The starting design was a 79-residue helical minibinder directed against an ABC transporter permease sequence from Bacteroidota. All structures and binding outcomes described here came from computation, not from experiment.

Target: MNAKKCFLVLILMMSFSFGANAQFKLVKDSAMFINDIEFGYTITNIQTKDDYERYEVKFFVTNTGCTKYIAARPNNIFSSRAANTVAEFSCINATGKRLTNKGKSLSARDWNYNITENVSKELSGKTIQLGFVFAKGETISGTEIILTPKGEFPIVQVSPVPIREINN

Starting design: MSLLEFFKDLIADLMEQYMDPGFDVKKIVKKNGKEYPDEELEKIAEKLNEILKEEEKISSPEEFWDKVVEKIFKLLFLN

Here is the predicted structure of the unmutated complex.
Amino acid sequence: MNAKKCFLVLILMMSFSFGANAQFKLVKDSAMFINDIEFGYTITNIQTKDDYERYEVKFFVTNTGCTKYIAARPNNIFSSRAANTVAEFSCINATGKRLTNKGKSLSARDWNYNITENVSKELSGKTIQLGFVFAKGETISGTEIILTPKGEFPIVQVSPVPIREINN
Amino acid sequence: MSLLEFFKDLIADLMEQYMDPGFDVKKIVKKNGKEYPDEELEKIAEKLNEILKEEEKISSPEEFWDKVVEKIFKLLFLN
Repeated sequence: MNAKKCFLVLILMMSFSFGANAQFKLVKDSAMFINDIEFGYTITNIQTKDDYERYEVKFFVTNTGCTKYIAARPNNIFSSRAANTVAEFSCINATGKRLTNKGKSLSARDWNYNITENVSKELSGKTIQLGFVFAKGETISGTEIILTPKGEFPIVQVSPVPIREINN
Repeated sequence: MSLLEFFKDLIADLMEQYMDPGFDVKKIVKKNGKEYPDEELEKIAEKLNEILKEEEKISSPEEFWDKVVEKIFKLLFLN
């Protein structure tokens, strides 16, 4: 019997979203790990202008665990977001004011079966989309430009999207 | 493509239910293949169970579903 009772605190953190995913503040140059997925960001460029600061922020998720698959069938009726979304990032300032219009969603890539001629001559060259995949060791990233008043600094938040693990 | 739809629906259900306590290959096969005779569906379900059991033994977690998908495609389209 595993230590499933010890997991209750971690499950409660993810479950307290009240119909939405929990949102976490990320620490610069430090990673957050949930279910073997690393969530983080880097600030790749900062430009000081007369009236504002311009930040180039790169968000990322890295799968440090087993390859994760998401089926393509539209029977995921429990989520309003795209079926392959793995994380949503946003930025706020120190007073909690949002600095991003809608945030940035990072999504798993297509998982396809490619039919070759030696398997089926009729279907050769066809691709069957089976769903989506987030491979072991894969990093998904995206960049946003964040503008702040002078003296302000973006605080990066992430809302992880639970991925049902198919291979434990 | 009726067979192709059966294949895709079968894969989707297998993946969604594989880790569930009520996982039942025969039920999944019969649900998605109701256009086919029960005798053929039972043979498919038996072969699917064999495929899943074999790949659980030999595949890495990273390759499991890719290997299962390939074998199911061969099962449905090469025979």

The binder laid its first and fourth helices across a patch of target strands bearing Tyr69, Trp111, Tyr113, Ile115, Ile128 and Leu130. Around the rim, its acidic side chains paired with the target's Arg73, Lys136 and Arg164. Each mutant was compared with the parent sequence, meaning the best design up to that point. Below, mutated residues always belong to the binder and their contact partners to the target.

In P61N/V69M, the mutations replaced a loop proline resting on Cys66 and a fourth-helix valine lying against Trp111, Tyr113 and Leu130. Put simply, the mutant was predicted to stick much less tightly. It could not be placed reliably on the target. Methionine may have been too long for the valine's niche, or the loop may have needed proline's rigidity.

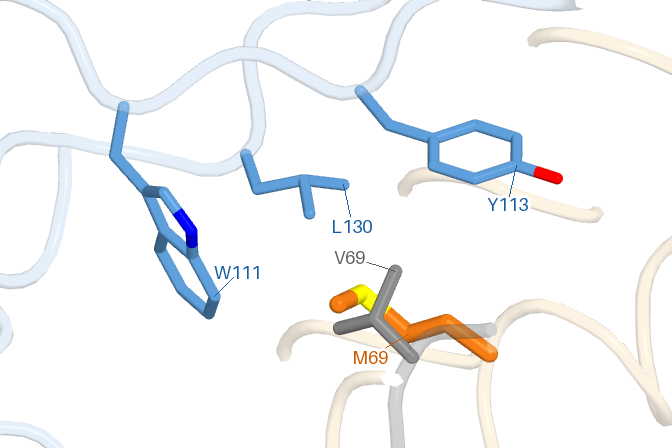
V69M beside the target's Trp111, Tyr113 and Leu130, with the old side chain gray, the new one orange and target residues blue. Here and below, any dashes link polar atoms that lie close in one sampled model; the text follows the consensus of the predictions, so the two can differ.

D13A/V69A changed the same valine along with Asp13, which formed a salt bridge to Arg73 from the first helix. By the model's reckoning, this was a far weaker binder, with no dependable docking position. Alanine supplies neither the charge nor the bulk of the residues it replaced, and either loss could have mattered.

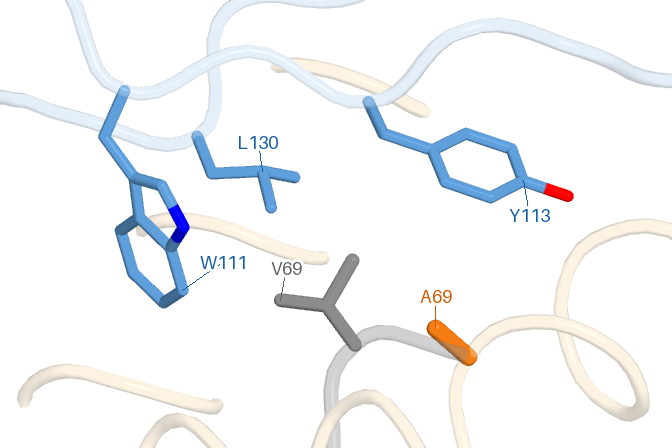
V69A with the target's Trp111, Tyr113 and Leu130.

E16D/F73N altered Glu16, whose backbone hydrogen-bonded to Arg164, and Phe73, which nestled among Tyr113, Ile115, Val119, Leu123 and Ile128. Under these mutations, predicted binding was worse, and the binder's placement became uncertain. A small polar amide was probably a poor substitute for a ring in such hydrophobic surroundings.

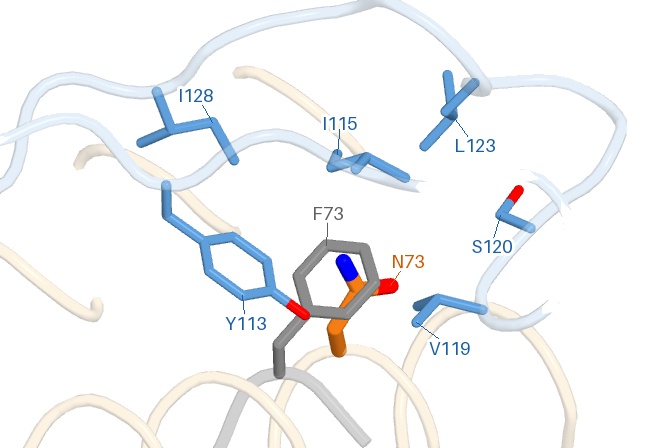
F73N among the target's Tyr113, Ile115, Val119, Leu123 and Ile128.

M15F/F77M exchanged Met15, which lay against Tyr69, Trp111 and Ile166, and Phe77, which had no consistent partner. The computed effect was unfavorable for binding, and no trustworthy complex emerged. A rigid ring may have fitted poorly where flexible methionine could adapt.

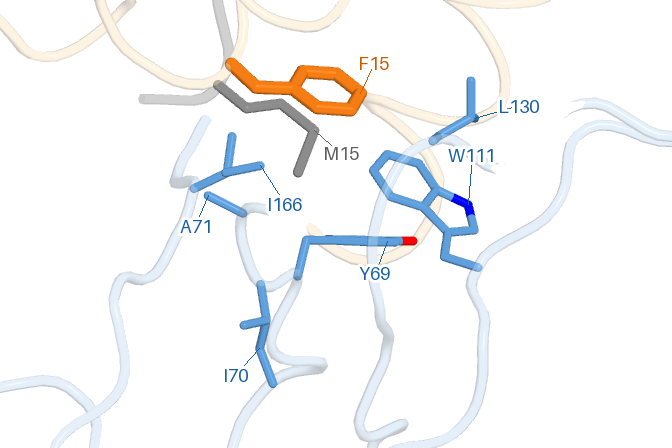
M15F near the target's Tyr69, Trp111 and Ile166.

E62D/E70Q shortened loop residue Glu62, which had a salt bridge to Lys136 and a backbone hydrogen bond to Tyr69, and neutralized Glu70, which made no lasting contact. The pair strengthened the predicted interaction and was carried forward in the parent sequence. The binder shifted, with Asp62 now resting on and hydrogen-bonding to Thr67, and Gln70 grazing Tyr113 and Glu117. The binder's Phe73 and Leu78 gained Glu117, while Phe73 left Leu123. The shorter acid may have suited Thr67, and the lost charge may have eased the approach to Glu117.

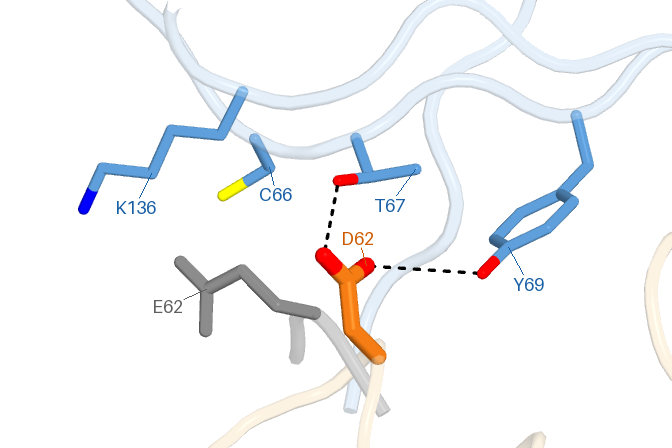
E62D with the target's Cys66, Thr67, Tyr69 and Lys136.

I58K/Q70E replaced third-helix Ile58, whose backbone hydrogen-bonded to Asn168, and returned a charge to position 70, beside Tyr113 and Glu117. This mutant was expected to stick less tightly. Lys58 found no regular partner, Glu70 only brushed Tyr113, and the binder's Phe73 and Leu78 lost Glu117. Repulsion between the glutamates was plausible, although I58K might also have contributed.

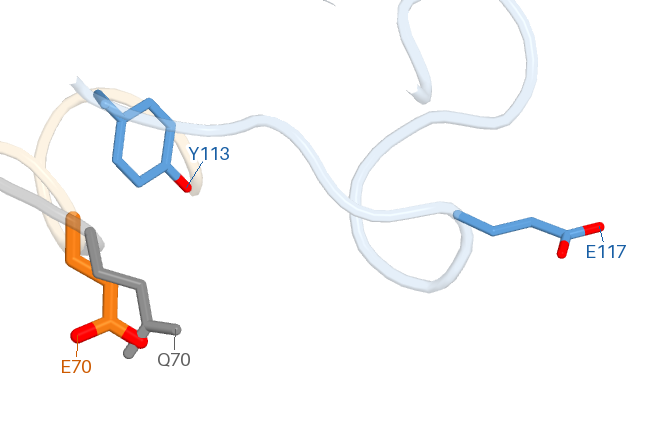
Q70E beside the target's Tyr113 and Glu117.

D9N/E16M removed acids from the first helix that only skimmed Arg73 and Arg164, respectively. The model judged it a far weaker binder than the parent sequence and could not position it with confidence. Such light contacts hardly explained the result, though longer-range attraction to the arginines may have counted.

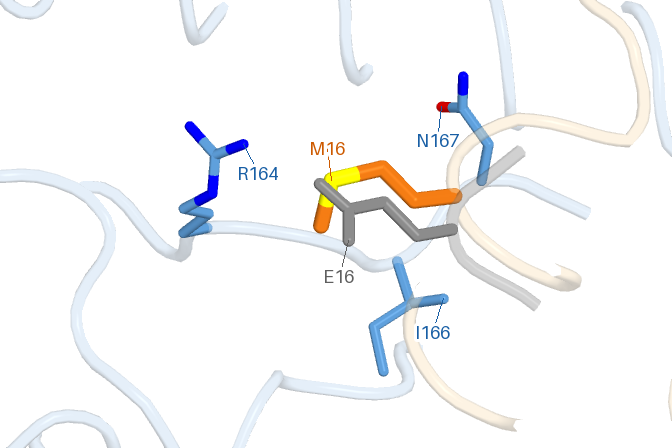
E16M near the target's Arg164, Ile166 and Asn167.

Y18P/Q70E changed Tyr18, which leaned on Asn168 from the end of the first helix, and Gln70, at the fringe of Tyr113 and Glu117. Predicted binding was much worse, with no settled arrangement. Proline lacks a backbone amide hydrogen and probably disturbed the helix, perhaps compounding repulsion at position 70.

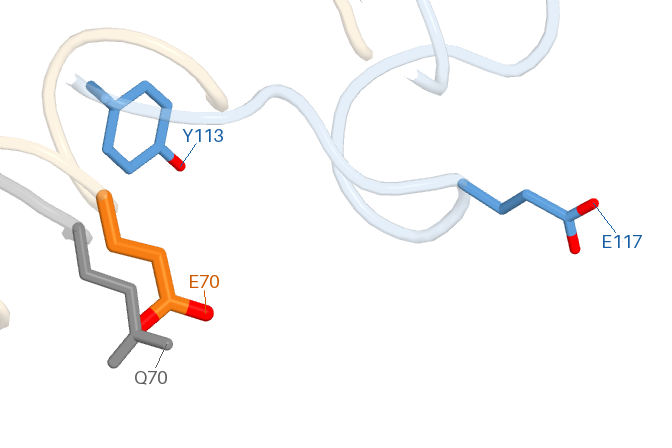
Q70E with the target's Tyr113 and Glu117.

M19F/D66S replaced loop residue Met19, which lay on Asn167 and Asn168, and fourth-helix Asp66, which now only grazed Trp111. The modelled effect on binding was strongly unfavorable, and the docking was unreliable. The ring may have crowded the target's tail, while serine offered little surface to the tryptophan.

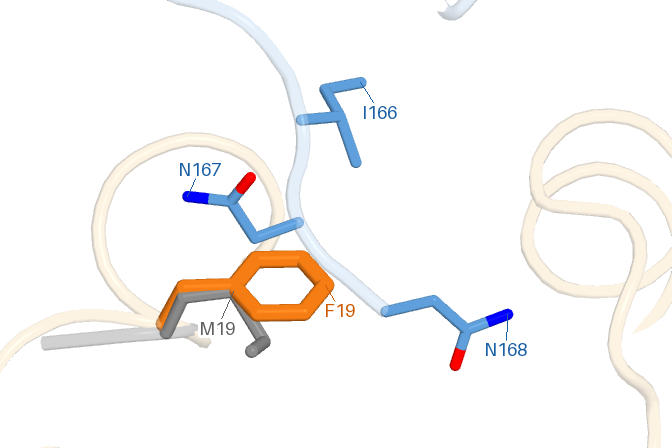
M19F, overlaid on the parent's pose, with the target's Ile166, Asn167 and Asn168.

Y18D/D20P took away the tyrosine resting on Asn168 and the loop aspartate paired with Arg164. Together the mutations greatly weakened the predicted interaction, leaving no credible bound structure. Proline could not preserve the salt bridge, and losing the neighboring ring may have added to the cost.

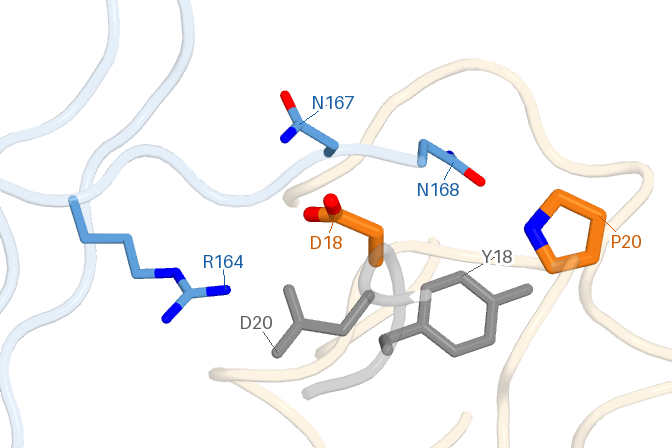
Y18D/D20P, overlaid on the parent's pose, with the target's Arg164, Asn167 and Asn168.

A12R/K74M altered first-helix Ala12, just within reach of Arg73, and fourth-helix Lys74, which lay against Glu117. The mutant was predicted to hold on far less tightly, and its position was unresolved. It probably suffered from setting arginine beside arginine, from removing a positive charge near glutamate, or from both.

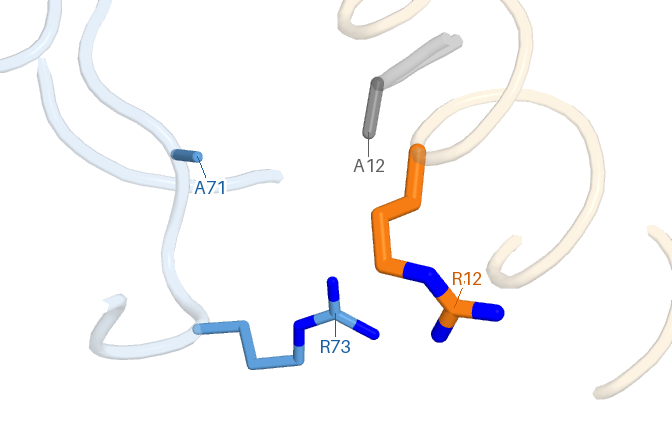
A12R beside the target's Ala71 and Arg73.

Y18L/F73V replaced the aromatic residue on Asn168 and the one contacting Tyr113, Ile115, Glu117 and Val119. By the model's estimate, it was a much weaker binder. Leu18 had no stable contact, and Val73 reached only Val119. The binder slid into some new contacts, but its Leu4 lost Ile128, Met15 lost Tyr69, and Asp62 lost the hydrogen bond to Thr67. Hydrophobicity alone apparently could not replace the reach of the rings.

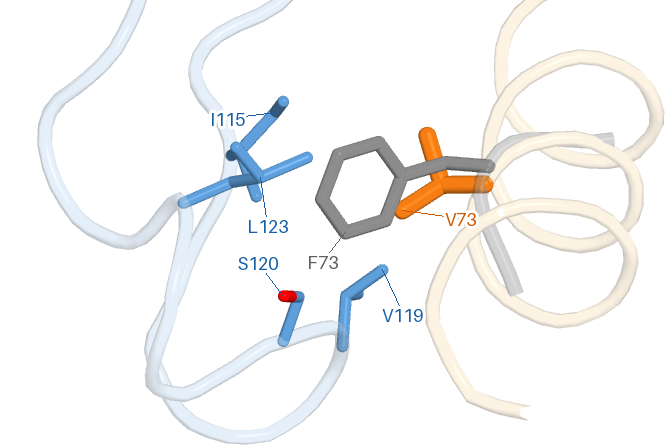
F73V, with the parent overlaid on the mutant's pose, near the target's Ile115, Val119 and Leu123.

D13N/L78V neutralized the aspartate bridged to Arg73 and shortened the fourth-helix leucine resting on Glu117. Under this pair, computed binding was worse. Asn13 merely brushed Arg73, and Val78 skimmed Val119 and Ser120. The fourth helix gained contacts with Val119 and Leu123, but the binder's Phe73 lost Glu117 and Asp62 lost Thr67. The new packing seemingly did not repay the lost polar bonds.

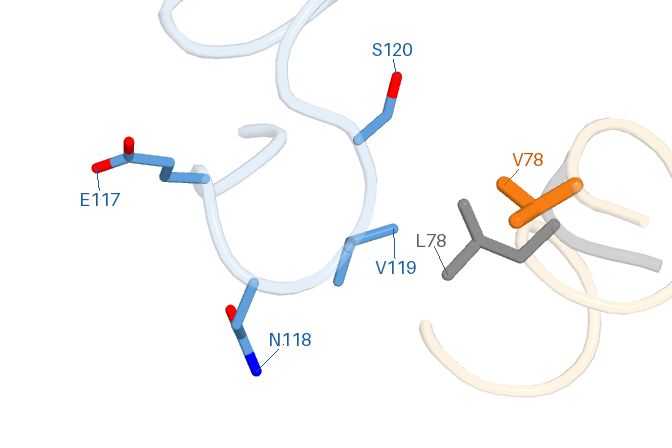
L78V near the target's Glu117, Val119 and Ser120.

I58K/D62E changed the isoleucine whose backbone bonded to Asn168 and lengthened the aspartate that engaged Thr67. The predicted effect was highly unfavorable, and no convincing complex formed. The longer acid may have spoiled the fit at Thr67, though I58K again clouded the interpretation.

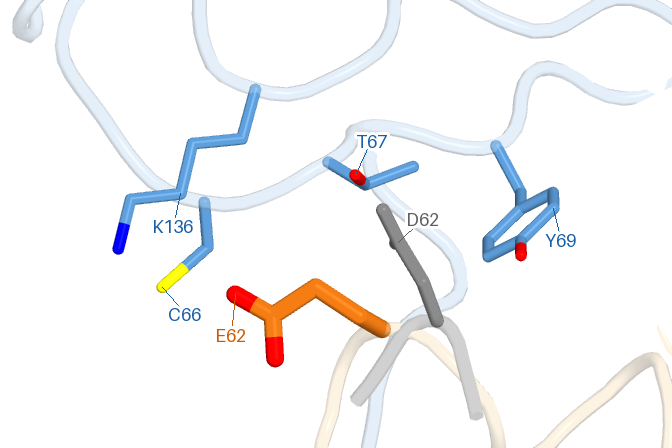
D62E with the target's Cys66, Thr67, Tyr69 and Lys136.

K47A/D66P replaced third-helix Lys47, which had no steady partner, and Asp66, at the edge of Trp111. These mutations greatly strengthened the predicted interaction, and both joined the parent sequence. Ala47 stayed clear of the target, while Pro66 settled against Tyr69 and Trp111. The binder's Ile11 gained Leu130, Met15 gained Ala71, and Glu16 gained Asn75. Proline packs well on aromatic rings and is tolerated in a helix's first turn, making it the likelier cause, although it was not tested alone.

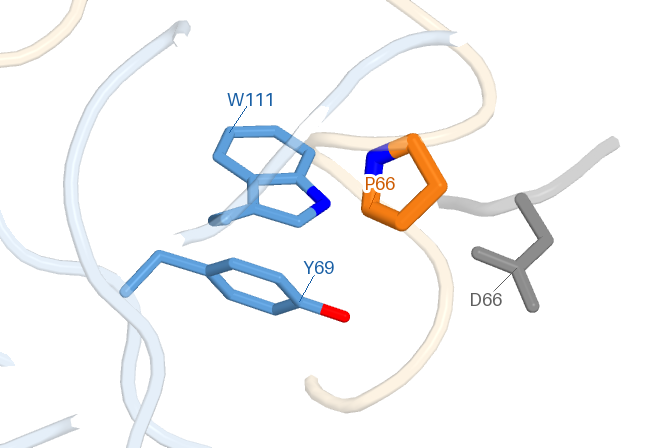
D66P beside the target's Tyr69 and Trp111.

D62E/P66D changed Asp62, now engaged with Cys66, Thr67 and Tyr69, and Pro66, which lay on Tyr69 and Trp111. Put simply, the mutant was expected to stick far less tightly. Glu62 only grazed Thr67 and Tyr69, and Asp66 had no persistent contact. The binder shifted, its Phe73 gaining Ile128 while Asp9 lost a salt bridge to Arg73, Ile11 lost Leu130 and Met15 lost Ala71. Since Ala47 and Gln70 remained, the earlier gains probably depended on Asp62, Pro66 or both.

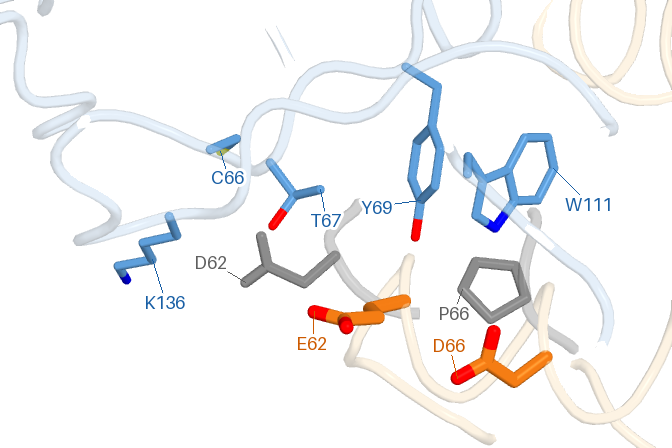
D62E/P66D with the target's Cys66, Thr67, Tyr69, Trp111 and Lys136.

The best design overall therefore carried K47A/E62D/D66P/E70Q. It was predicted to bind far better than the starting design, through a confidently modelled interface.

Final design: MSLLEFFKDLIADLMEQYMDPGFDVKKIVKKNGKEYPDEELEKIAEALNEILKEEEKISSPDEFWPKVVQKIFKLLFLN

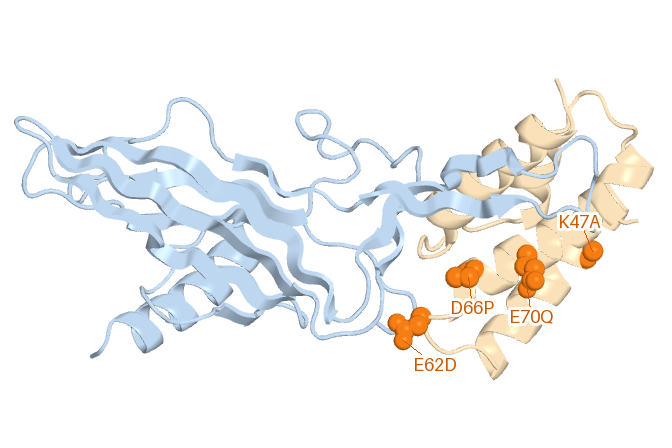
The final complex, with the target pale blue, the binder pale orange and side chains that differ from the start as orange spheres.

For this target, the predictions favored a closely fitted hydrophobic center, although paired mutations left individual contributions uncertain. The binder's Met15, Trp65 and Pro66 covered the target's Tyr69 and Trp111, with compact Val69 against Trp111, Tyr113 and Leu130. A large ring at binder position 73 spanned the target's Tyr113, Ile115 and Val119. Along the first helix, Leu4, Phe7 and Lys8 covered the target's Ile128, while Tyr18 and the adjoining Met19 lay on its Ile166.

At the rim, the predictions favored a short acid at binder position 62 for the target's Thr67, acids at 9, 13, 16 and 20 toward its Arg73 and Arg164, and neutral glutamine at 70 near its Glu117. They disfavored mutants that resized Val69, shrank the rings at 18 or 73, put a positive charge near the target's Arg73, or placed proline at 18 or 20.